A phenylalanine near the C-terminus of the target, a DUF7674 family protein, stood out in its binding site: side chains from two helices of a 92-residue minibinder gathered around this one ring. The structures and effects described here are computed predictions, plausible but unverified by measurement.

Target sequence: MIVNENCMKLILNKVPEFELAWQAHLEFWGDEKAGLSNDLSEFASYLVDNIETLSIDKRQDIFLFIETCLNEGDESVKDAVATCLLENLLNAVSEGRVDSKLFVNLLGQESKKFCKSWDEFTGVKTPGL

Starting binder sequence: SDAFKALFLRMKLERIEQLKKAMSPESVKAFEEKVKKVFEEVLGLDVEPAEDGKTPEDIKIYMIFLGLDKVIDEAKAEIAKERAEKKKLGLN

Co-folded model of the target and the binder:
Amino acid sequence: MIVNENCMKLILNKVPEFELAWQAHLEFWGDEKAGLSNDLSEFASYLVDNIETLSIDKRQDIFLFIETCLNEGDESVKDAVATCLLENLLNAVSEGRVDSKLFVNLLGQESKKFCKSWDEFTGVKTPGL
Amino acid sequence: SDAFKALFLRMKLERIEQLKKAMSPESVKAFEEKVKKVFEEVLGLDVEPAEDGKTPEDIKIYMIFLGLDKVIDEAKAEIAKERAEKKKLGLN
């Protein structure tokens, strides 16, 4: 089961390239706990900045992990992944910072349901959805 | 849905509360006023329904989300600036 306490460890194991940004994130918070919402928002920023250079295999692994979180995570994990990770990615698409072609075909069923719900709410269609 | 919107608002407010823990008391007060201002300014607007059928309520909620995101980003930048200055001067 993916829980609040292990979610970021699992991400770092799958995406070791995130380690540099993660260490900067830890330095920013110092002795304070950031919380999963801030932790996942940091990974979202990394993903937005780096998705164009990630291999297709790595992108597949990341989006499979996102789908696994939405299916098998506790409520805290499900909530944070949907809002702090997927929302930030979709906002980046809307702002022209990310080409949705890089990930829309990698979204699992729960990920797609969330992204479509967000698009309905914002009124901004993510290409390919 | 209302549950969908409530979730997003809750998560953004949670991030705000965590950021307050990283701030000086003076900075917390200024930050709280900026957050309050986002709500006050948006809720006071007269917004027309969109051509795509979005309600004024949905438009305002989205504006609040964008405003809170901006305030969060500005606060993170300010905290980082303060910590870099303290480190340069040898203060902790």

That ring, Phe121, formed an aromatic patch with the target's Phe114 and Trp118. Phe28 and Trp29 made a second patch, and the site also held polar and acidic residues, among them Asn38, Ser41, Glu42, Asp79 and Glu87. The binder met this surface mainly with helices 1 and 3. Each candidate was made from the working design, the best sequence up to that point, and compared with it.

Variant A22L, assessed against the target, gave a predicted gain in affinity. In the binder's helix 1, Ala22 had touched only Trp29 of the target. Leucine kept that contact and reached Phe28 and Glu32 as well. The binder's Lys21 also settled against Glu32, while its Ala80 parted from Phe28. The larger hydrophobic side chain probably covered the aromatic pair more fully than a methyl group could. A22L entered the working design.

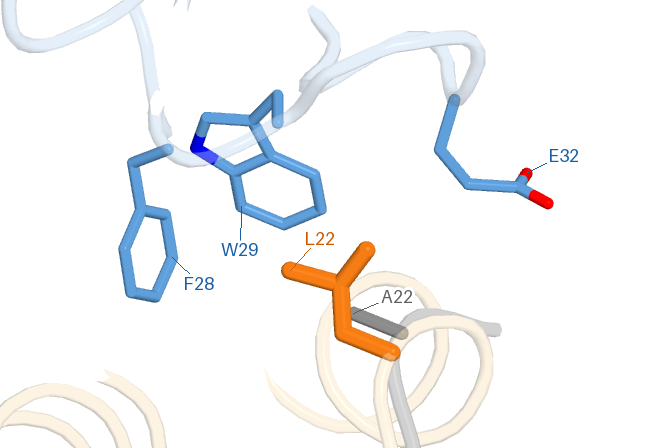
A22L is shown with the old side chain in gray, the new one in orange, and target residues Phe28, Trp29 and Glu32 in blue. Here and below, any dashes link polar atoms that lie close in one sampled model; the text counts only contacts that most of the models share.

With D52Y, predicted binding held steady against the working design. Asp52, in a binder loop, had only grazed the target's Gly123, and tyrosine found no lasting contact. An aromatic ring presumably offered little without a surface to lie on, and the mutation was not kept.

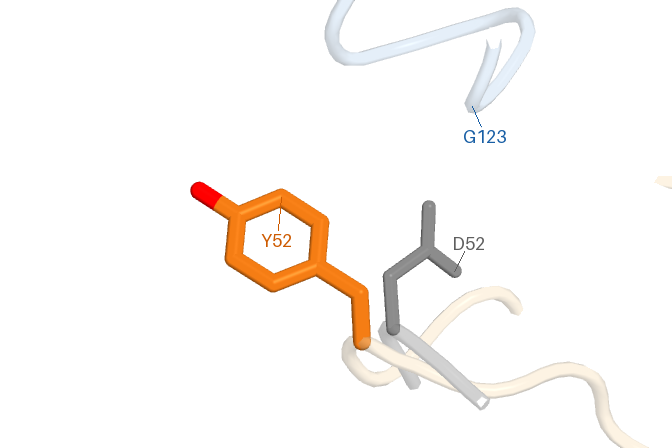
D52Y is shown with the target's Gly123.

The K76R variant's computed affinity for the target was maintained. In helix 3, Lys76 had rested on the target's Phe28 and formed a salt bridge with Glu42. Arginine did the same, as suited another long side chain with a positive tip. The working design retained lysine.

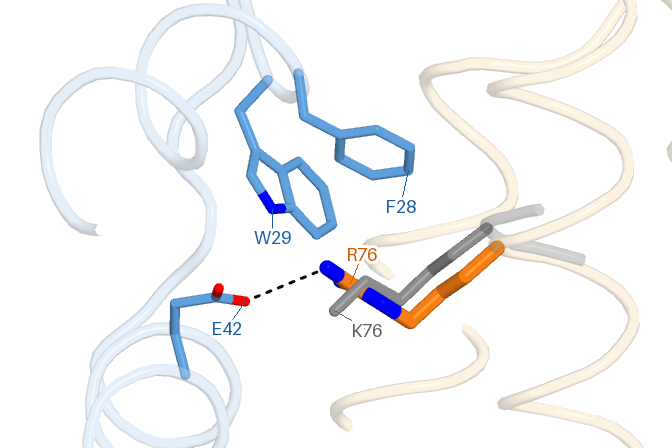
K76R is shown with the target's Phe28, Trp29 and Glu42.

In the model, K5F left the binder no more or less sticky toward the target. Lys5 of helix 1 had leaned on the target's Phe121, whereas phenylalanine made no consistent contact. Placing a ring near an aromatic patch thus did not ensure that the two would meet, and the lysine contact appeared to be worth little. The candidate was set aside.

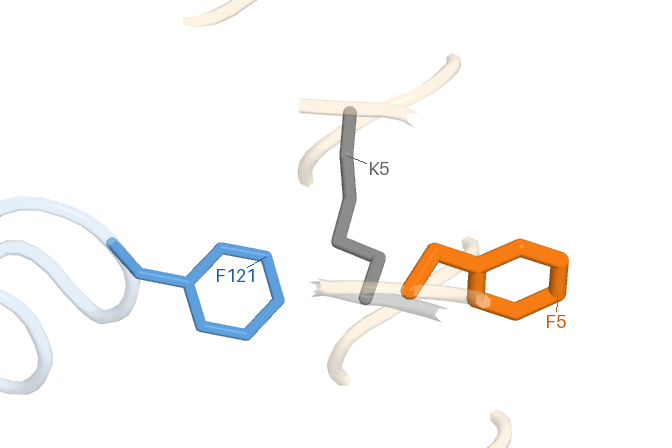
K5F is shown with the target's Phe121.

Between the working design and the candidate carrying K54R and I61L, the better predicted binder was the candidate. The loop residue Lys54 had merely brushed the target from Glu120 to Gly123. Arginine lay against Thr122 and Gly123 and donated a hydrogen bond to the Thr122 backbone. In helix 3, Leu61 contacted the target's Phe121 just as isoleucine had. Arginine's broad guanidinium group, well suited to backbone carbonyls at the end of a helix, offered the more visible explanation, but neither mutation was tested alone. Both were carried forward.

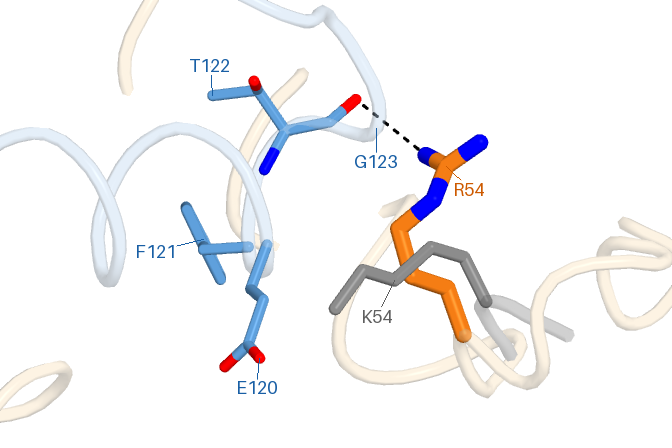
K54R is shown with the target's Glu120, Phe121, Thr122 and Gly123.

Variant F8A showed a gain in computed affinity for the target. Phe8, in helix 1, had contacted the target's Thr83, Glu87, Phe114 and Trp118, while alanine reached only Thr83. The binder's nearby Met11 shifted from Ala80 and Thr83 of the target onto Cys84. The lost contacts did not in themselves explain a gain. Possibly the ring had been crowded, and its removal let the helix sit more comfortably. F8A joined the working design.

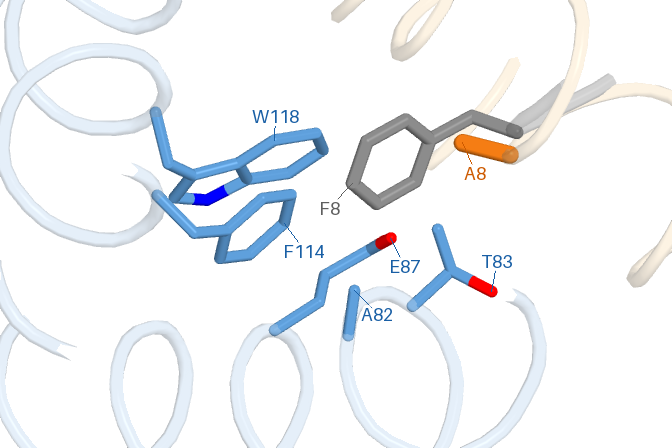
F8A is shown with the target's Ala82, Thr83, Glu87, Phe114 and Trp118.

With A8H, predicted binding deteriorated relative to the working design. Histidine restored contact with the target's Phe114 and Trp118 and added a hydrogen bond to Glu87, and the binder's Met11 returned to its earlier partners. Both rings tried at position 8 had therefore fared worse than alanine despite touching more of the target, which suggested that bulk there cost more than its contacts repaid. Alanine stayed.

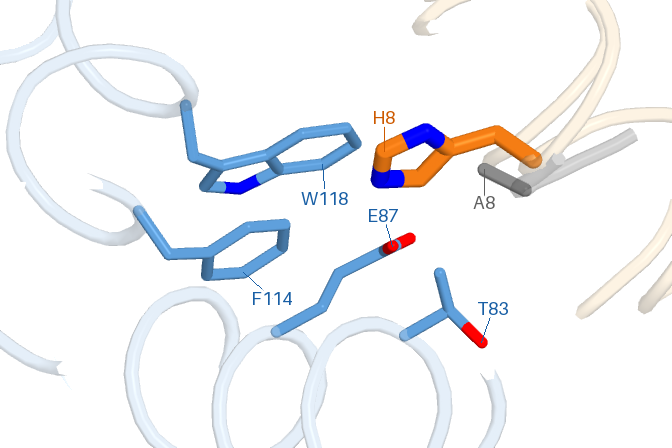
A8H is shown with the target's Thr83, Glu87, Phe114 and Trp118.

For the candidate combining Q18N and P49E, modelled affinity was unchanged. Gln18 of helix 1 had rested on the target's Trp29 and hydrogen-bonded to the backbone of Lys33. The shorter asparagine stayed on Trp29, touched Ala34 and bonded to that residue's backbone instead, apparently an even exchange. Binder loop position 49 had no stable target contact as either proline or glutamate. Neither mutation was kept.

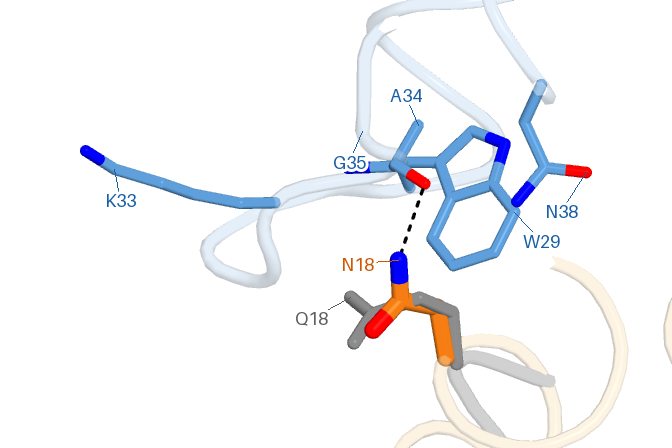
Q18N is shown with the target's Trp29, Lys33, Ala34, Gly35 and Asn38.

R83K was predicted to make the binder neither more nor less sticky. Arg83 of helix 3 had hydrogen-bonded to the backbone of the target's Phe28. Lysine preserved the bond and also lay against Phe28, as did the binder's Ala80. Either basic side chain seemed an adequate donor, and arginine remained.

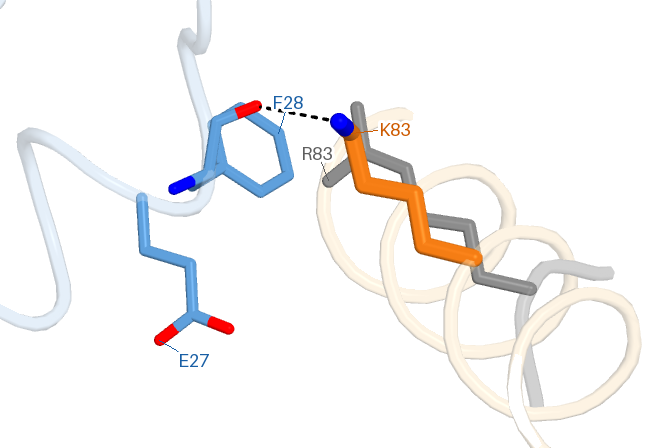
R83K is shown with the target's Glu27 and Phe28.

Of the working design and the variant with R54S and F65Y, the one expected to bind better was the working design. Serine in the binder loop lost arginine's hydrogen bond to the target's Thr122 and only skimmed that region. Tyr65 in helix 3 kept phenylalanine's contacts with the target's Trp118 and Phe121, while the binder's Phe4 lost touch with Phe114. The missing loop contact was a plausible cause, but a new hydroxyl beside the aromatic patch could also have contributed. Both mutations were discarded.

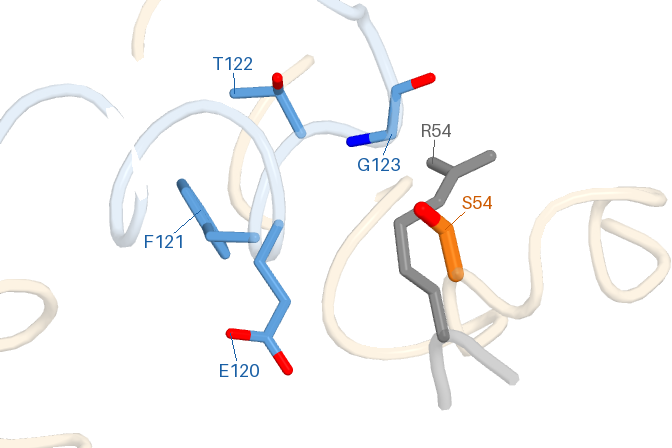
R54S is shown with the target's Glu120, Phe121, Thr122 and Gly123.

Variant K76L, evaluated against the target, showed no change in predicted affinity. Leucine still touched the target's Phe28 but could not form the salt bridge to Glu42. The binder also lost contacts from Ala8 to Thr83, Leu19 to Phe28, and Tyr62 to Trp118. The salt bridge seemed dispensable, perhaps because water competed well for both charges. The working design was left as it was.

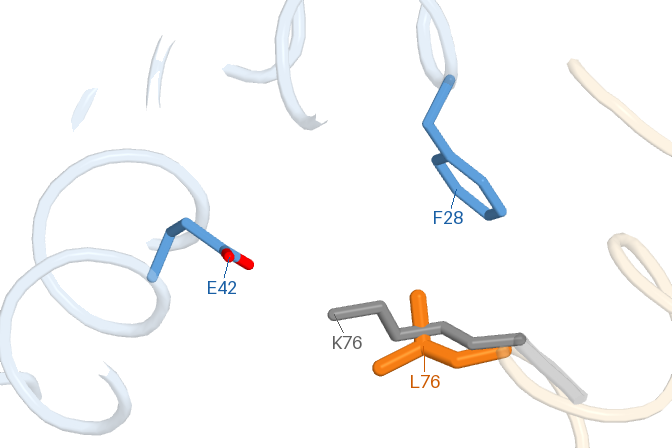
K76L is shown with the target's Phe28 and Glu42.

With Q18N and L89K together, computed binding stayed level with that of the working design. Asn18 again kept contact with the target's Trp29 and moved the backbone hydrogen bond from Lys33 to Ala34. Position 89, late in helix 3, made no persistent target contact before or after. Either amide appeared to serve at position 18, and neither mutation was adopted.

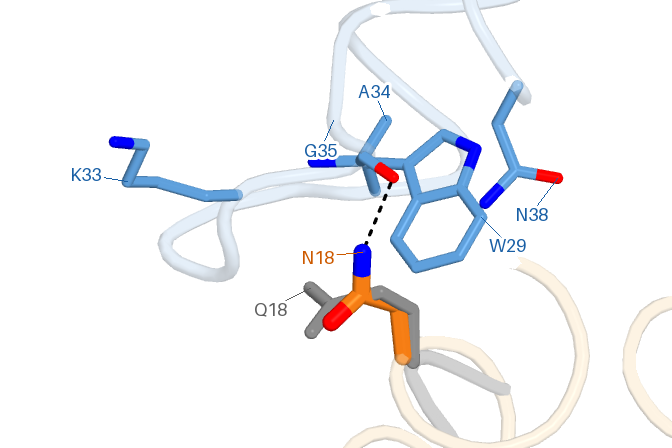
Q18N is shown among target residues Trp29, Lys33, Ala34, Gly35 and Asn38.

The L19M variant's predicted affinity was maintained. Methionine lay against the target's Phe28 and Trp29, as leucine had from the same place in helix 1. The aromatic pair seemed to accept either of these similarly sized hydrophobic side chains, and leucine was retained.

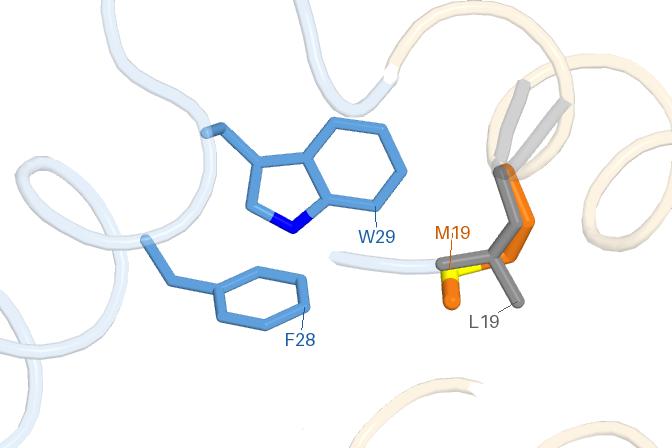
L19M is shown with the target's Phe28 and Trp29.

Together, R15M and D58Y rendered the modelled binder far less sticky toward the target. Arg15 of helix 1 had lain along the target's Ser37 and Asn38, hydrogen-bonding to Asn38 and Ser41. Methionine kept the packing but lost the bonds. In helix 3, Asp58 had rested on the target's Phe121, which tyrosine scarcely touched. The binder's Tyr62 also left Trp118, and its Lys76 lost the salt bridge to Glu42, although K76L had tolerated both losses. Depriving a polar patch of its hydrogen-bond partner was a likely cause, but the share due to D58Y could not be separated. The pair was rejected.

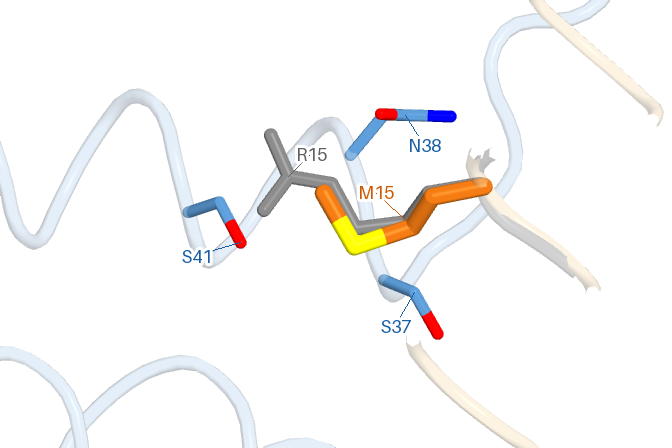
R15M is shown with the target's Ser37, Asn38 and Ser41.

The variant with D69L and R83L, both in helix 3, gave no change in computed affinity. Asp69 had sat close to the like charge of the target's Glu87. Leucine removed that pairing but made only glancing contact with Glu87, Asn88 and Asn91. Leu83 traded the backbone hydrogen bond for packing against the target's Phe28. The binder's Ala80 also met Phe28, and its Lys87 gained a salt bridge to Glu27. The effects may have cancelled, or each may have been small. Neither mutation was carried forward.

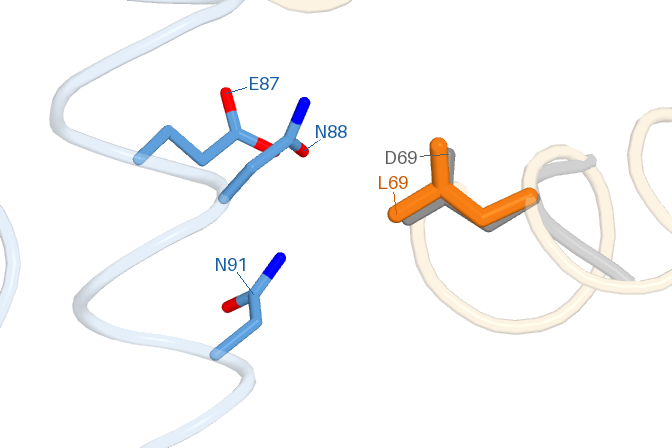
D69L is shown with the target's Glu87, Asn88 and Asn91.

With L7N, predicted binding held steady. Leu7 of helix 1 had touched the target's Asp79 and Thr83. Asparagine gave up Thr83 but hydrogen-bonded to Asp79, and the binder's Met11 picked up contacts with Asp79 and Ala80 of the target. A polar contact apparently substituted for a nonpolar one at this acidic spot. The working design kept leucine.

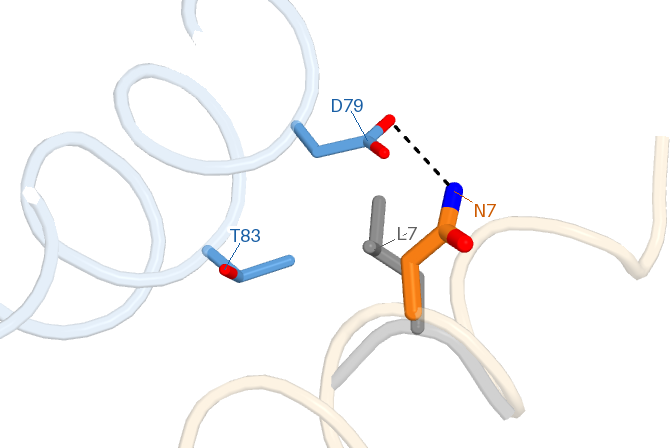
L7N is shown with the target's Asp79 and Thr83.

When L7N was combined with R10K, expected affinity was again maintained. Asn7 bonded to the target's Asp79 as before. One helical turn along, Lys10 lost arginine's salt bridge to Asp79 and found no regular partner, while the binder's Met11 gained contact with the target's Ser37 and Ala80. Since L7N alone had been neutral, that salt bridge seemed to add little, at least with asparagine present. Neither mutation was kept.

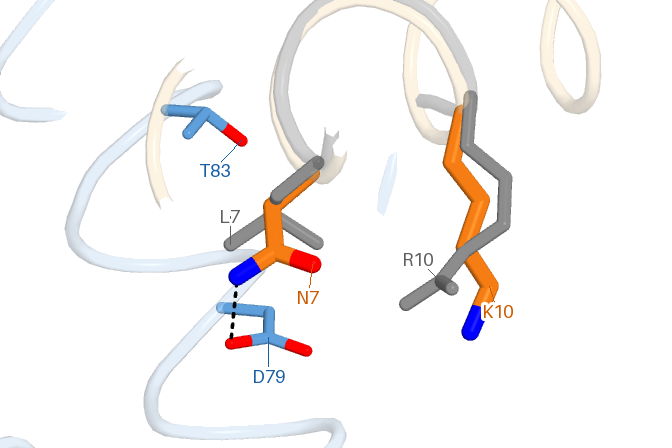
L7N and R10K are shown with the target's Asp79 and Thr83.

The best design overall carried F8A, A22L, K54R and I61L. It was predicted to bind far better than the starting design, and its interface was modelled with confidence.

Final binder sequence: SDAFKALALRMKLERIEQLKKLMSPESVKAFEEKVKKVFEEVLGLDVEPAEDGRTPEDIKLYMIFLGLDKVIDEAKAEIAKERAEKKKLGLN

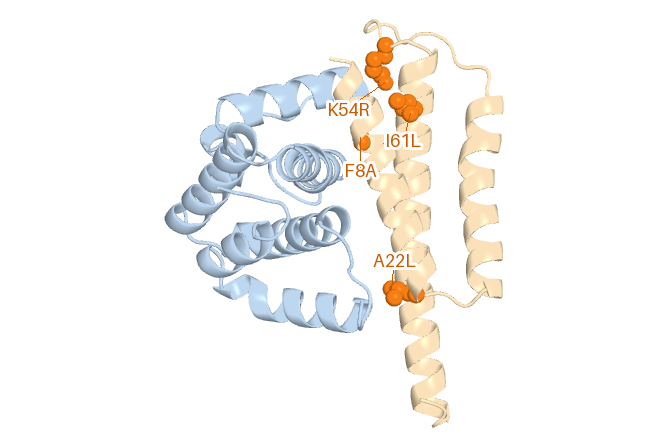
The final complex is shown with the target in pale blue, the binder in pale orange, and the side chains changed by F8A, A22L, K54R and I61L as orange spheres.

Taken together, the predictions favored a binder that covered both of the target's aromatic patches and supplied hydrogen bonds to its polar residues. Binder residues Phe4, Leu61, Tyr62 and Phe65 covered the patch around Trp118 and Phe121, while Leu19, Leu22 and Ile79 covered the Phe28 and Trp29 patch. The clearest preferences, each from single mutations, were for leucine over alanine at binder position 22 and for alanine over a ring at position 8. Arginine appeared to be favored at position 15, facing the target's Asn38 and Ser41, and at position 54, facing the Thr122 backbone, although that evidence came only from paired mutations.

Binder positions 5, 7, 10, 18, 19, 76 and 83 tolerated the replacements tried, and changes with little or no target contact brought no predicted benefit. The predictions argued against bulk at position 8 and against the pairs that removed Arg15 or Arg54 while placing tyrosine at position 58 or 65. They favored a side chain that fitted its part of the target over one that simply touched more of it.